# Reshaping a minibinder against a Malacoplasma DUF4258 protein

The target is a DUF4258 domain-containing protein from Malacoplasma, possibly just one domain of it: MSYYKKITDYKLTHHSNKRIRERMKIEHLEDHKIYELIEDLIKHATLEFVFPNGDRKMTNHQHHIQFVITKDNVIKTVINLKGKN

The starting design is a helical minibinder of 69 residues: IKELIDYIENAEDPEDVAVQAYQAFYEEAMRMINAGGVSKEEAKELYKEIKELHKVVYKILDEAEKADN

The predicted pose of the binder on its target:
């Protein structure tokens, strides 16, 4: 099977864009920088859980951050693992 | 389960708590069912609670998304 790469495979909603900026304290970055960061974070993340509806939770352990991602690669939300319970 | 839902809905960041609580509850419930230490009726109740919690979690996620749009 052929594998090809885009600059980013993922889509942010307004909500998840806001949450990633808040969680990583990068409110000042341009959108293209945010997409580059997201690609890298998920690339180095592990699959932690799959919800019954098919959405998946991916965890980047280095940055203590999780993503809830649909089958269509839309990031629904961003979760902070550390610093808060 | 009612106490867990109340805890989730009253959290400062309900999205974080909801996602984590669902996974924890789901994994423990499935562990109990698979280990065979629960009755048939208890397993049925656990599946019902899993479904209820799933609905609560995604209600929270969807509402948060709508609030930003």
């Amino acid at each position: 099977m052929s594998y090809y790469k885009k600059i980013t495979d993922y889509k942010l909603t307004h909500h998840s864009n806001k949450r990633i900026r808040e969680r990583m304290k990068i409110e000042h970055l341009e959108d293209h920088k945010i997409y580059e960061l997201i690609e890298d974070l998920i690339k180095h993340a592990t699959l932690e859980f799959v919800f019954p509806n098919g959405d998946r939770k991916m965890t980047n352990h280095q940055h203590h951050i999780q993503f809830v991602i649909t089958k269509d690669n839309v990031i629904k939300t961003v979760i902070n693992l550390k610093g808060k319970n | 389960i009612k106490e867990l839902i109340d805890y989730i809905e009253n959290a400062e960041d309900p999205e974080d708590v909801a996602v984590q609580a669902y996974q924890a509850f789901y994994e423990e419930a499935m562990r109990m069912i698979n280990a065979g230490g629960v009755s048939k009726e208890e397993a049925k109740e656990l599946y019902k609670e899993i479904k209820e919690l799933h609905k609560v979690v995604y209600k929270i996620l969807d509402e948060a998304e709508k609030a930003d749009n």

The target site combines a helical patch (His14, His15, Lys18, Arg19, Arg23) with strands carrying hydrophobic Phe49, Phe51, Val68 and Ile79 alongside Lys57 and Lys76. A loop adds Pro52 and Asn53. The binder meets this surface mainly with its second and third helices.

All structures and outcomes here are computed, not measured. Each step makes replacements in the current lead, the best binder design so far.

## Step 1: Aspartate 68 to asparagine

Asp68, ending helix 3, hydrogen-bonds to target His15 and forms a salt bridge with target Lys18. Which is predicted to bind more tightly, variant or starting design?

Prediction: Neither; they look equivalent.

Asn68 keeps the hydrogen bond and loses the salt bridge, which appears dispensable. The starting design stays.

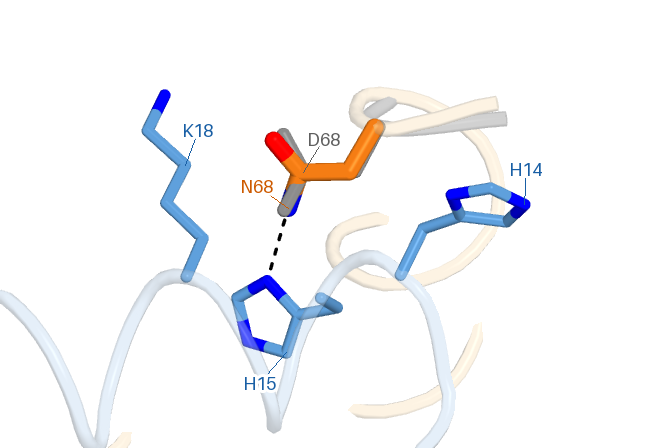
Aspartate 68 (gray) to asparagine (orange), with target His14, His15 and Lys18 (blue). Here and below, any dashes link polar atoms that lie close in one sampled model; the text counts only contacts that most of the models share.

## Step 2: Aspartate 16 to glutamate, tyrosine 58 to glutamine

Asp16 in helix 2 pairs with target Arg19 and Arg23; Tyr58 in helix 3 touches target Phe51, Asn53, Asp55 and Lys76. What is the modelled effect on binding?

Prediction: Neutral.

Glu16 pairs with target Lys84 instead, and Gln58 hydrogen-bonds to target Asn53 and Lys76. Gains may offset losses. Neither is kept.

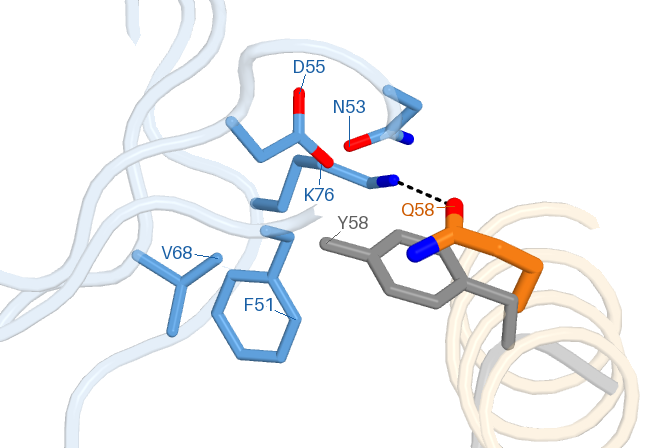
Tyrosine 58 to glutamine, with target Phe51, Asn53, Asp55 and Lys76.

## Step 3: Glutamate 15 to lysine

Glu15 in helix 2 hydrogen-bonds to target His15 and Thr77 and pairs with target Arg19. Does lysine push predicted affinity up or down?

Prediction: Down, sharply.

The variant cannot be placed reliably on the target and is dropped. Repulsion from the target's arginine is a plausible cause.

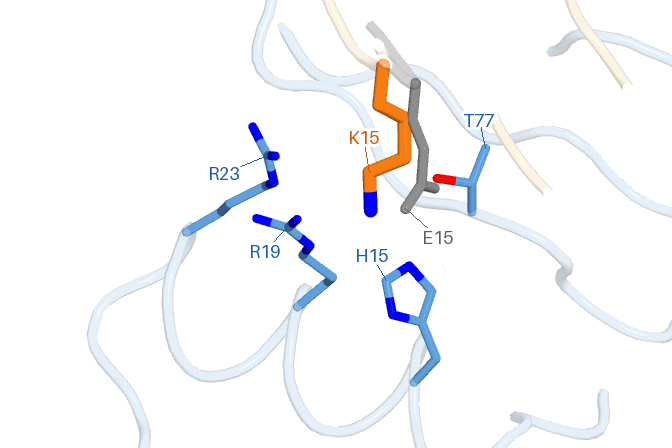
Glutamate 15 to lysine, with target His15, Arg19, Arg23 and Thr77.

## Step 4: Aspartate 62 to tyrosine

Asp62 in helix 3 forms a salt bridge with target Lys76. Is the variant or the current lead expected to bind better?

Prediction: They look alike.

Tyr62 finds no lasting contact, suggesting this bridge matters little. The current lead stays.

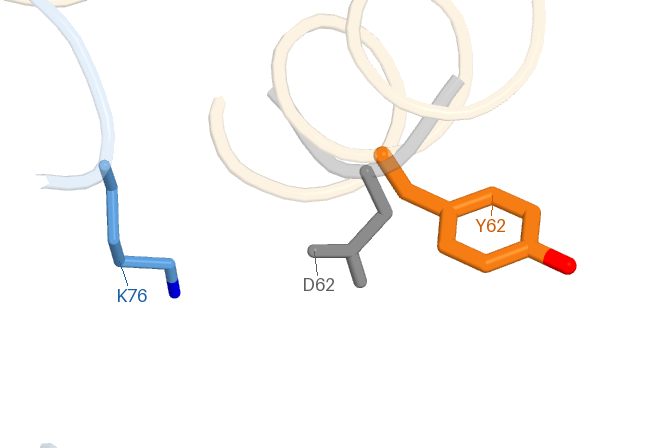
Aspartate 62 to tyrosine, with target Lys76.

## Step 5: Tyrosine 22 to phenylalanine

Tyr22 in helix 2 rests against target Phe49, Phe51 and Pro52. What is the computed effect of removing its hydroxyl?

Prediction: Positive.

Phe22 keeps the same partners, so contacts alone don't explain the gain; a less polar ring probably suits this oily patch. This becomes the current lead.

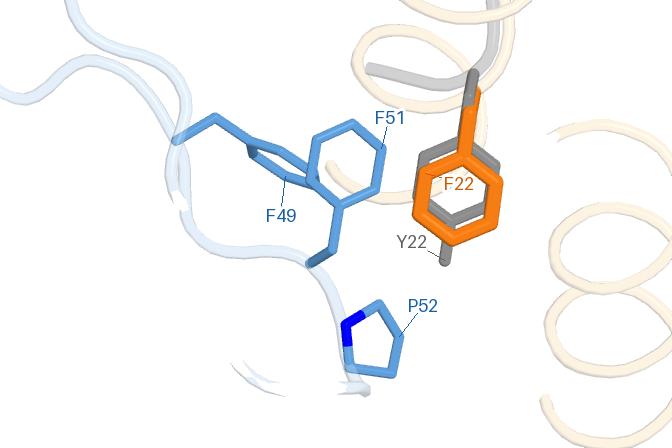
Tyrosine 22 to phenylalanine, with target Phe49, Phe51 and Pro52.

## Step 6: Glutamine 23 to leucine

Gln23 in helix 2 lies against target Phe49 and hydrogen-bonds to target Lys57. Does leucine raise or lower predicted affinity?

Prediction: It lowers it.

Leu23 still touches the ring but cannot make the hydrogen bond, a likely reason for the decline. Gln23 stays.

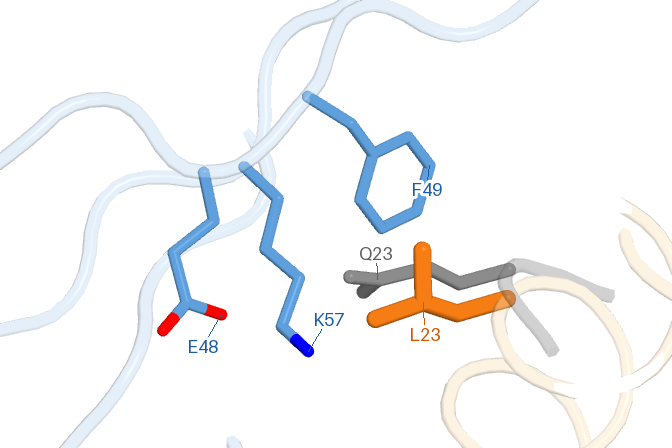
Glutamine 23 to leucine, with target Glu48, Phe49 and Lys57.

## Step 7: Tyrosine 58 to isoleucine

Tyr58 spans target Phe51, Asn53 and Lys76 and hydrogen-bonds to target Asp55. Which residue gives tighter modelled binding?

Prediction: Neither has the edge.

Ile58 only grazes target Asn53. The contacts don't explain why losing so much costs so little. Tyr58 stays.

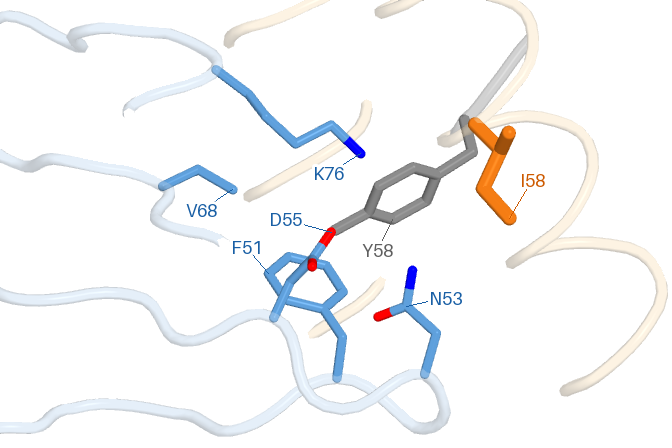
Tyrosine 58 to isoleucine, with target Phe51, Asn53, Asp55 and Lys76.

## Step 8: Glutamine 23 to phenylalanine

Gln23 offers its amide to target Lys57, beside target Phe49. What is the predicted effect of an aromatic ring here?

Prediction: Negative.

Phe23 contacts target Glu48, Phe49 and Lys57, but broader packing apparently cannot replace the hydrogen bond. It is discarded.

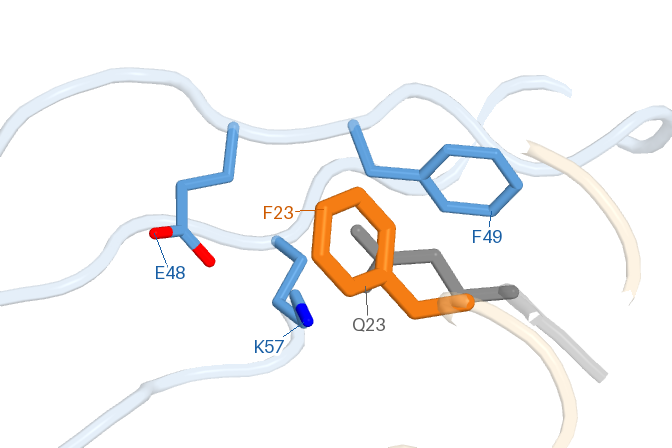
Glutamine 23 to phenylalanine, with target Glu48, Phe49 and Lys57.

## Step 9: Glutamate 15 to arginine

Glu15 links target His15, Arg19 and Thr77. Which way does arginine move computed affinity?

Prediction: Far down.

Arg15 still hydrogen-bonds to target His15, but loses target Thr77 and puts positive charge near target Arg19. Attraction probably turns into repulsion. Glu15 stays.

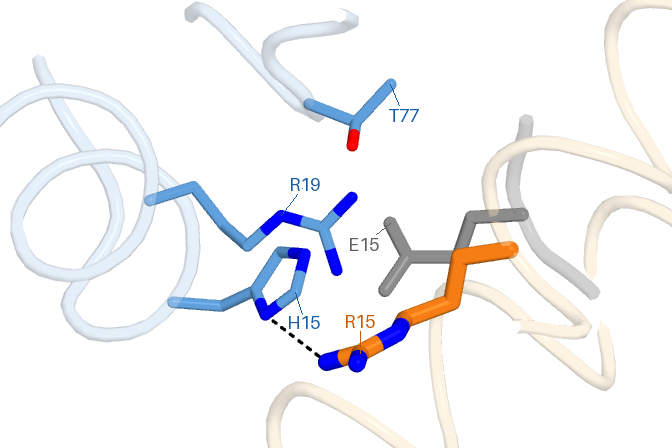
Glutamate 15 to arginine, with target His15, Arg19 and Thr77.

## Step 10: Glutamine 23 to isoleucine, aspartate 68 to glutamine

Gln23 meets target Phe49 and Lys57; Asp68 meets target His15 and Lys18. Which is predicted to bind more tightly, variant or current lead?

Prediction: The current lead, which stays.

Ile23 packs without hydrogen bonding. Gln68 loses the salt bridge and makes a backbone hydrogen bond with target His14. Earlier steps point toward position 23, though neither replacement is isolated.

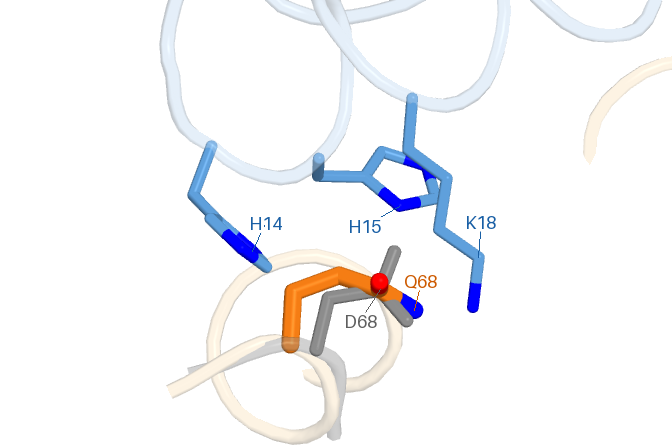
Aspartate 68 to glutamine, with target His14, His15 and Lys18.

## Step 11: Alanine 64 to methionine, glutamate 65 to arginine

In helix 3, Ala64 brushes target His15, while Glu65 leans on it and pairs with target Lys76. What is the expected effect on binding?

Prediction: Neutral.

Both new residues merely skim that histidine. Target Lys76 loses its salt bridges, perhaps offset by a new hydrogen bond from binder Gln23 to target Glu48. Neither replacement is kept.

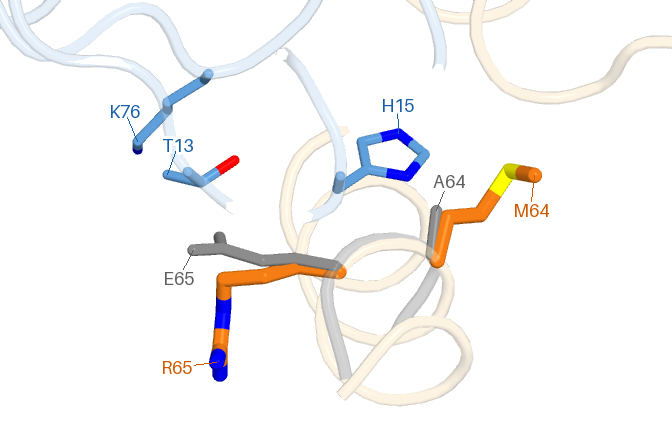
Alanine 64 to methionine and glutamate 65 to arginine, with target Thr13, His15 and Lys76.

## Step 12: Glutamate 65 to leucine

Glu65 touches target His15 and Lys76. Does leucine send modelled affinity up or down?

Prediction: Down.

Leu65 rests on target Thr13 and His15, and target Lys76 again loses its bridges. Step 11 tolerates that loss, so a greasy side chain in polar surroundings may be the problem. Glu65 stays.

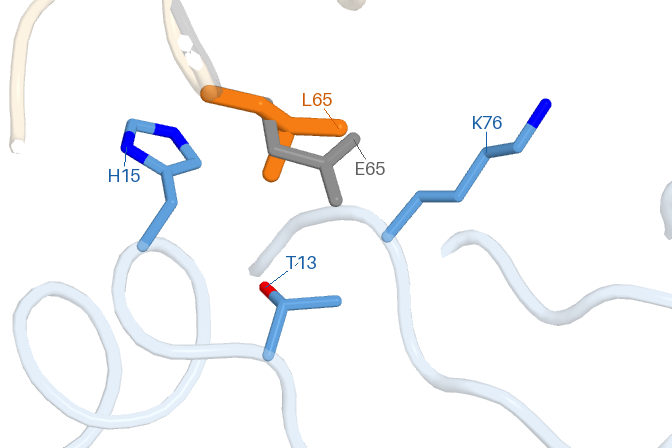
Glutamate 65 to leucine, with target Thr13, His15 and Lys76.

## Step 13: Glutamate 3 to glycine, histidine 54 to leucine

Glu3 in helix 1 has no regular target partner; His54 in helix 3 touches target Pro52 and Asn53. Which design is expected to bind better?

Prediction: The variant.

Leu54 touches only the proline, and Gly3 remains without a partner. Leucine may suit that nonpolar ring, but the credit cannot be divided. Both carry forward.

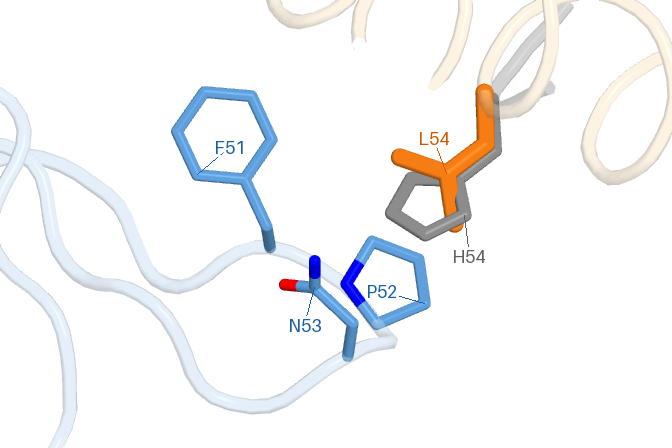
Histidine 54 to leucine, with target Phe51, Pro52 and Asn53.

## Step 14: Phenylalanine 22 to tryptophan, tyrosine 58 to asparagine, alanine 64 to glutamine, asparagine 69 to tyrosine

Phe22 and Tyr58 both contact target Phe51 and its neighbours, Ala64 meets target His15, and terminal Asn69 grazes target His14. What is the combined effect on predicted binding?

Prediction: Strongly negative.

No dependable bound structure emerges. Tryptophan might crowd the aromatic patch, but no single replacement can be blamed. All are dropped.

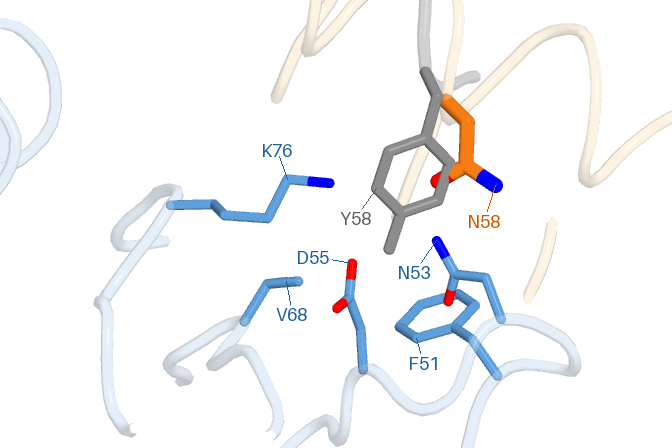
Tyrosine 58 to asparagine, with target Phe51, Asn53, Asp55 and Lys76.

## Step 15: Glutamate 15 to arginine, glutamate 27 to arginine

Glu15 pairs with target Arg19; Glu27, further along helix 2, touches target Phe49. Does computed affinity rise or fall?

Prediction: It falls steeply.

The binder's placement becomes uncertain, and neither is kept. Arg15 is already damaging alone, so the role of Arg27 is unknown.

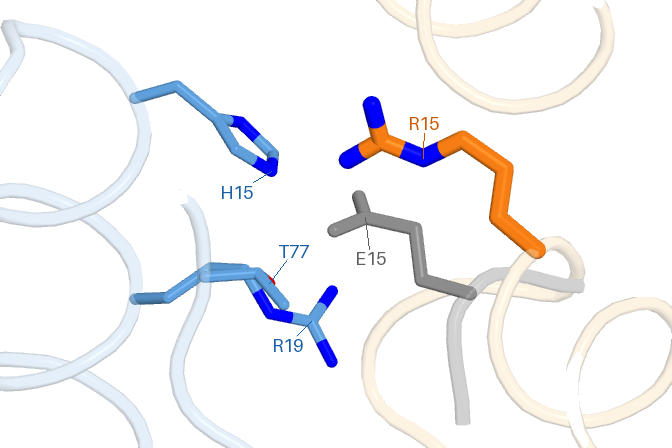
Glutamate 15 to arginine, overlaid on the earlier design's pose, with target His15, Arg19 and Thr77.

## Step 16: Aspartate 16 to glutamate, alanine 29 to serine, tyrosine 47 to arginine, glutamate 52 to isoleucine

Asp16 contacts target Arg19, Arg23 and Ile79. Ala29 (helix 2), Tyr47 and Glu52 (helix 3) make no lasting target contact. Which is predicted to bind more tightly, variant or current lead?

Prediction: The variant, so all four are kept.

Glu16 retains only target Ile79, the other three still lack partners, and binder Glu65 regains its bridge to target Lys76, lost in step 13. These contacts don't clearly explain the gain or single out a replacement.

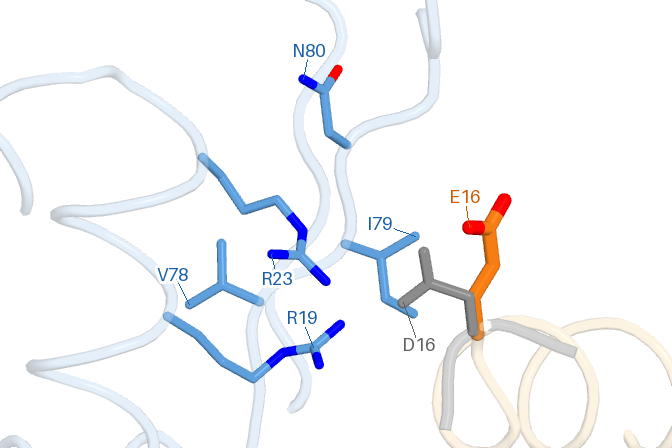
Aspartate 16 to glutamate, with target Arg19, Arg23 and Ile79.

## What this target wants

The best design combines steps 5, 13 and 16. It has a confidently modelled interface and is predicted to bind far better than the start.

Its sequence: IKGLIDYIENAEDPEEVAVQAFQAFYEESMRMINAGGVSKEEAKELRKEIKILLKVVYKILDEAEKADN

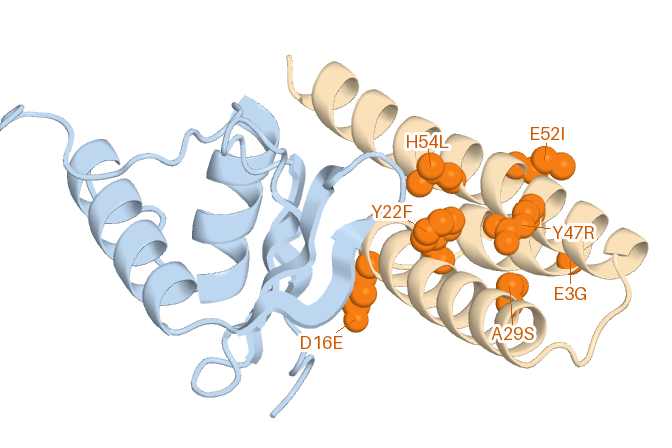
The final complex, with the target pale blue, the binder pale orange and side chains that differ from the start as orange spheres.

Above all, the predictions favor glutamate at binder position 15, facing target His15, Arg19 and Thr77. They also favor glutamine at 23, which can hydrogen-bond to target Lys57, and phenylalanine at 22, against target Phe49, Phe51 and Pro52. Binder Leu54 may extend that hydrophobic patch, though it is never tested alone. Binder Asp13, Val19 and Gln20 supply further charged, nonpolar and polar contacts but are never varied.

Binder positions 58, 62 and 68 tolerate some change, so not every modelled contact needs preserving. The predictions disfavor positive charge at 15, hydrophobic replacements at 23 and leucine at 65.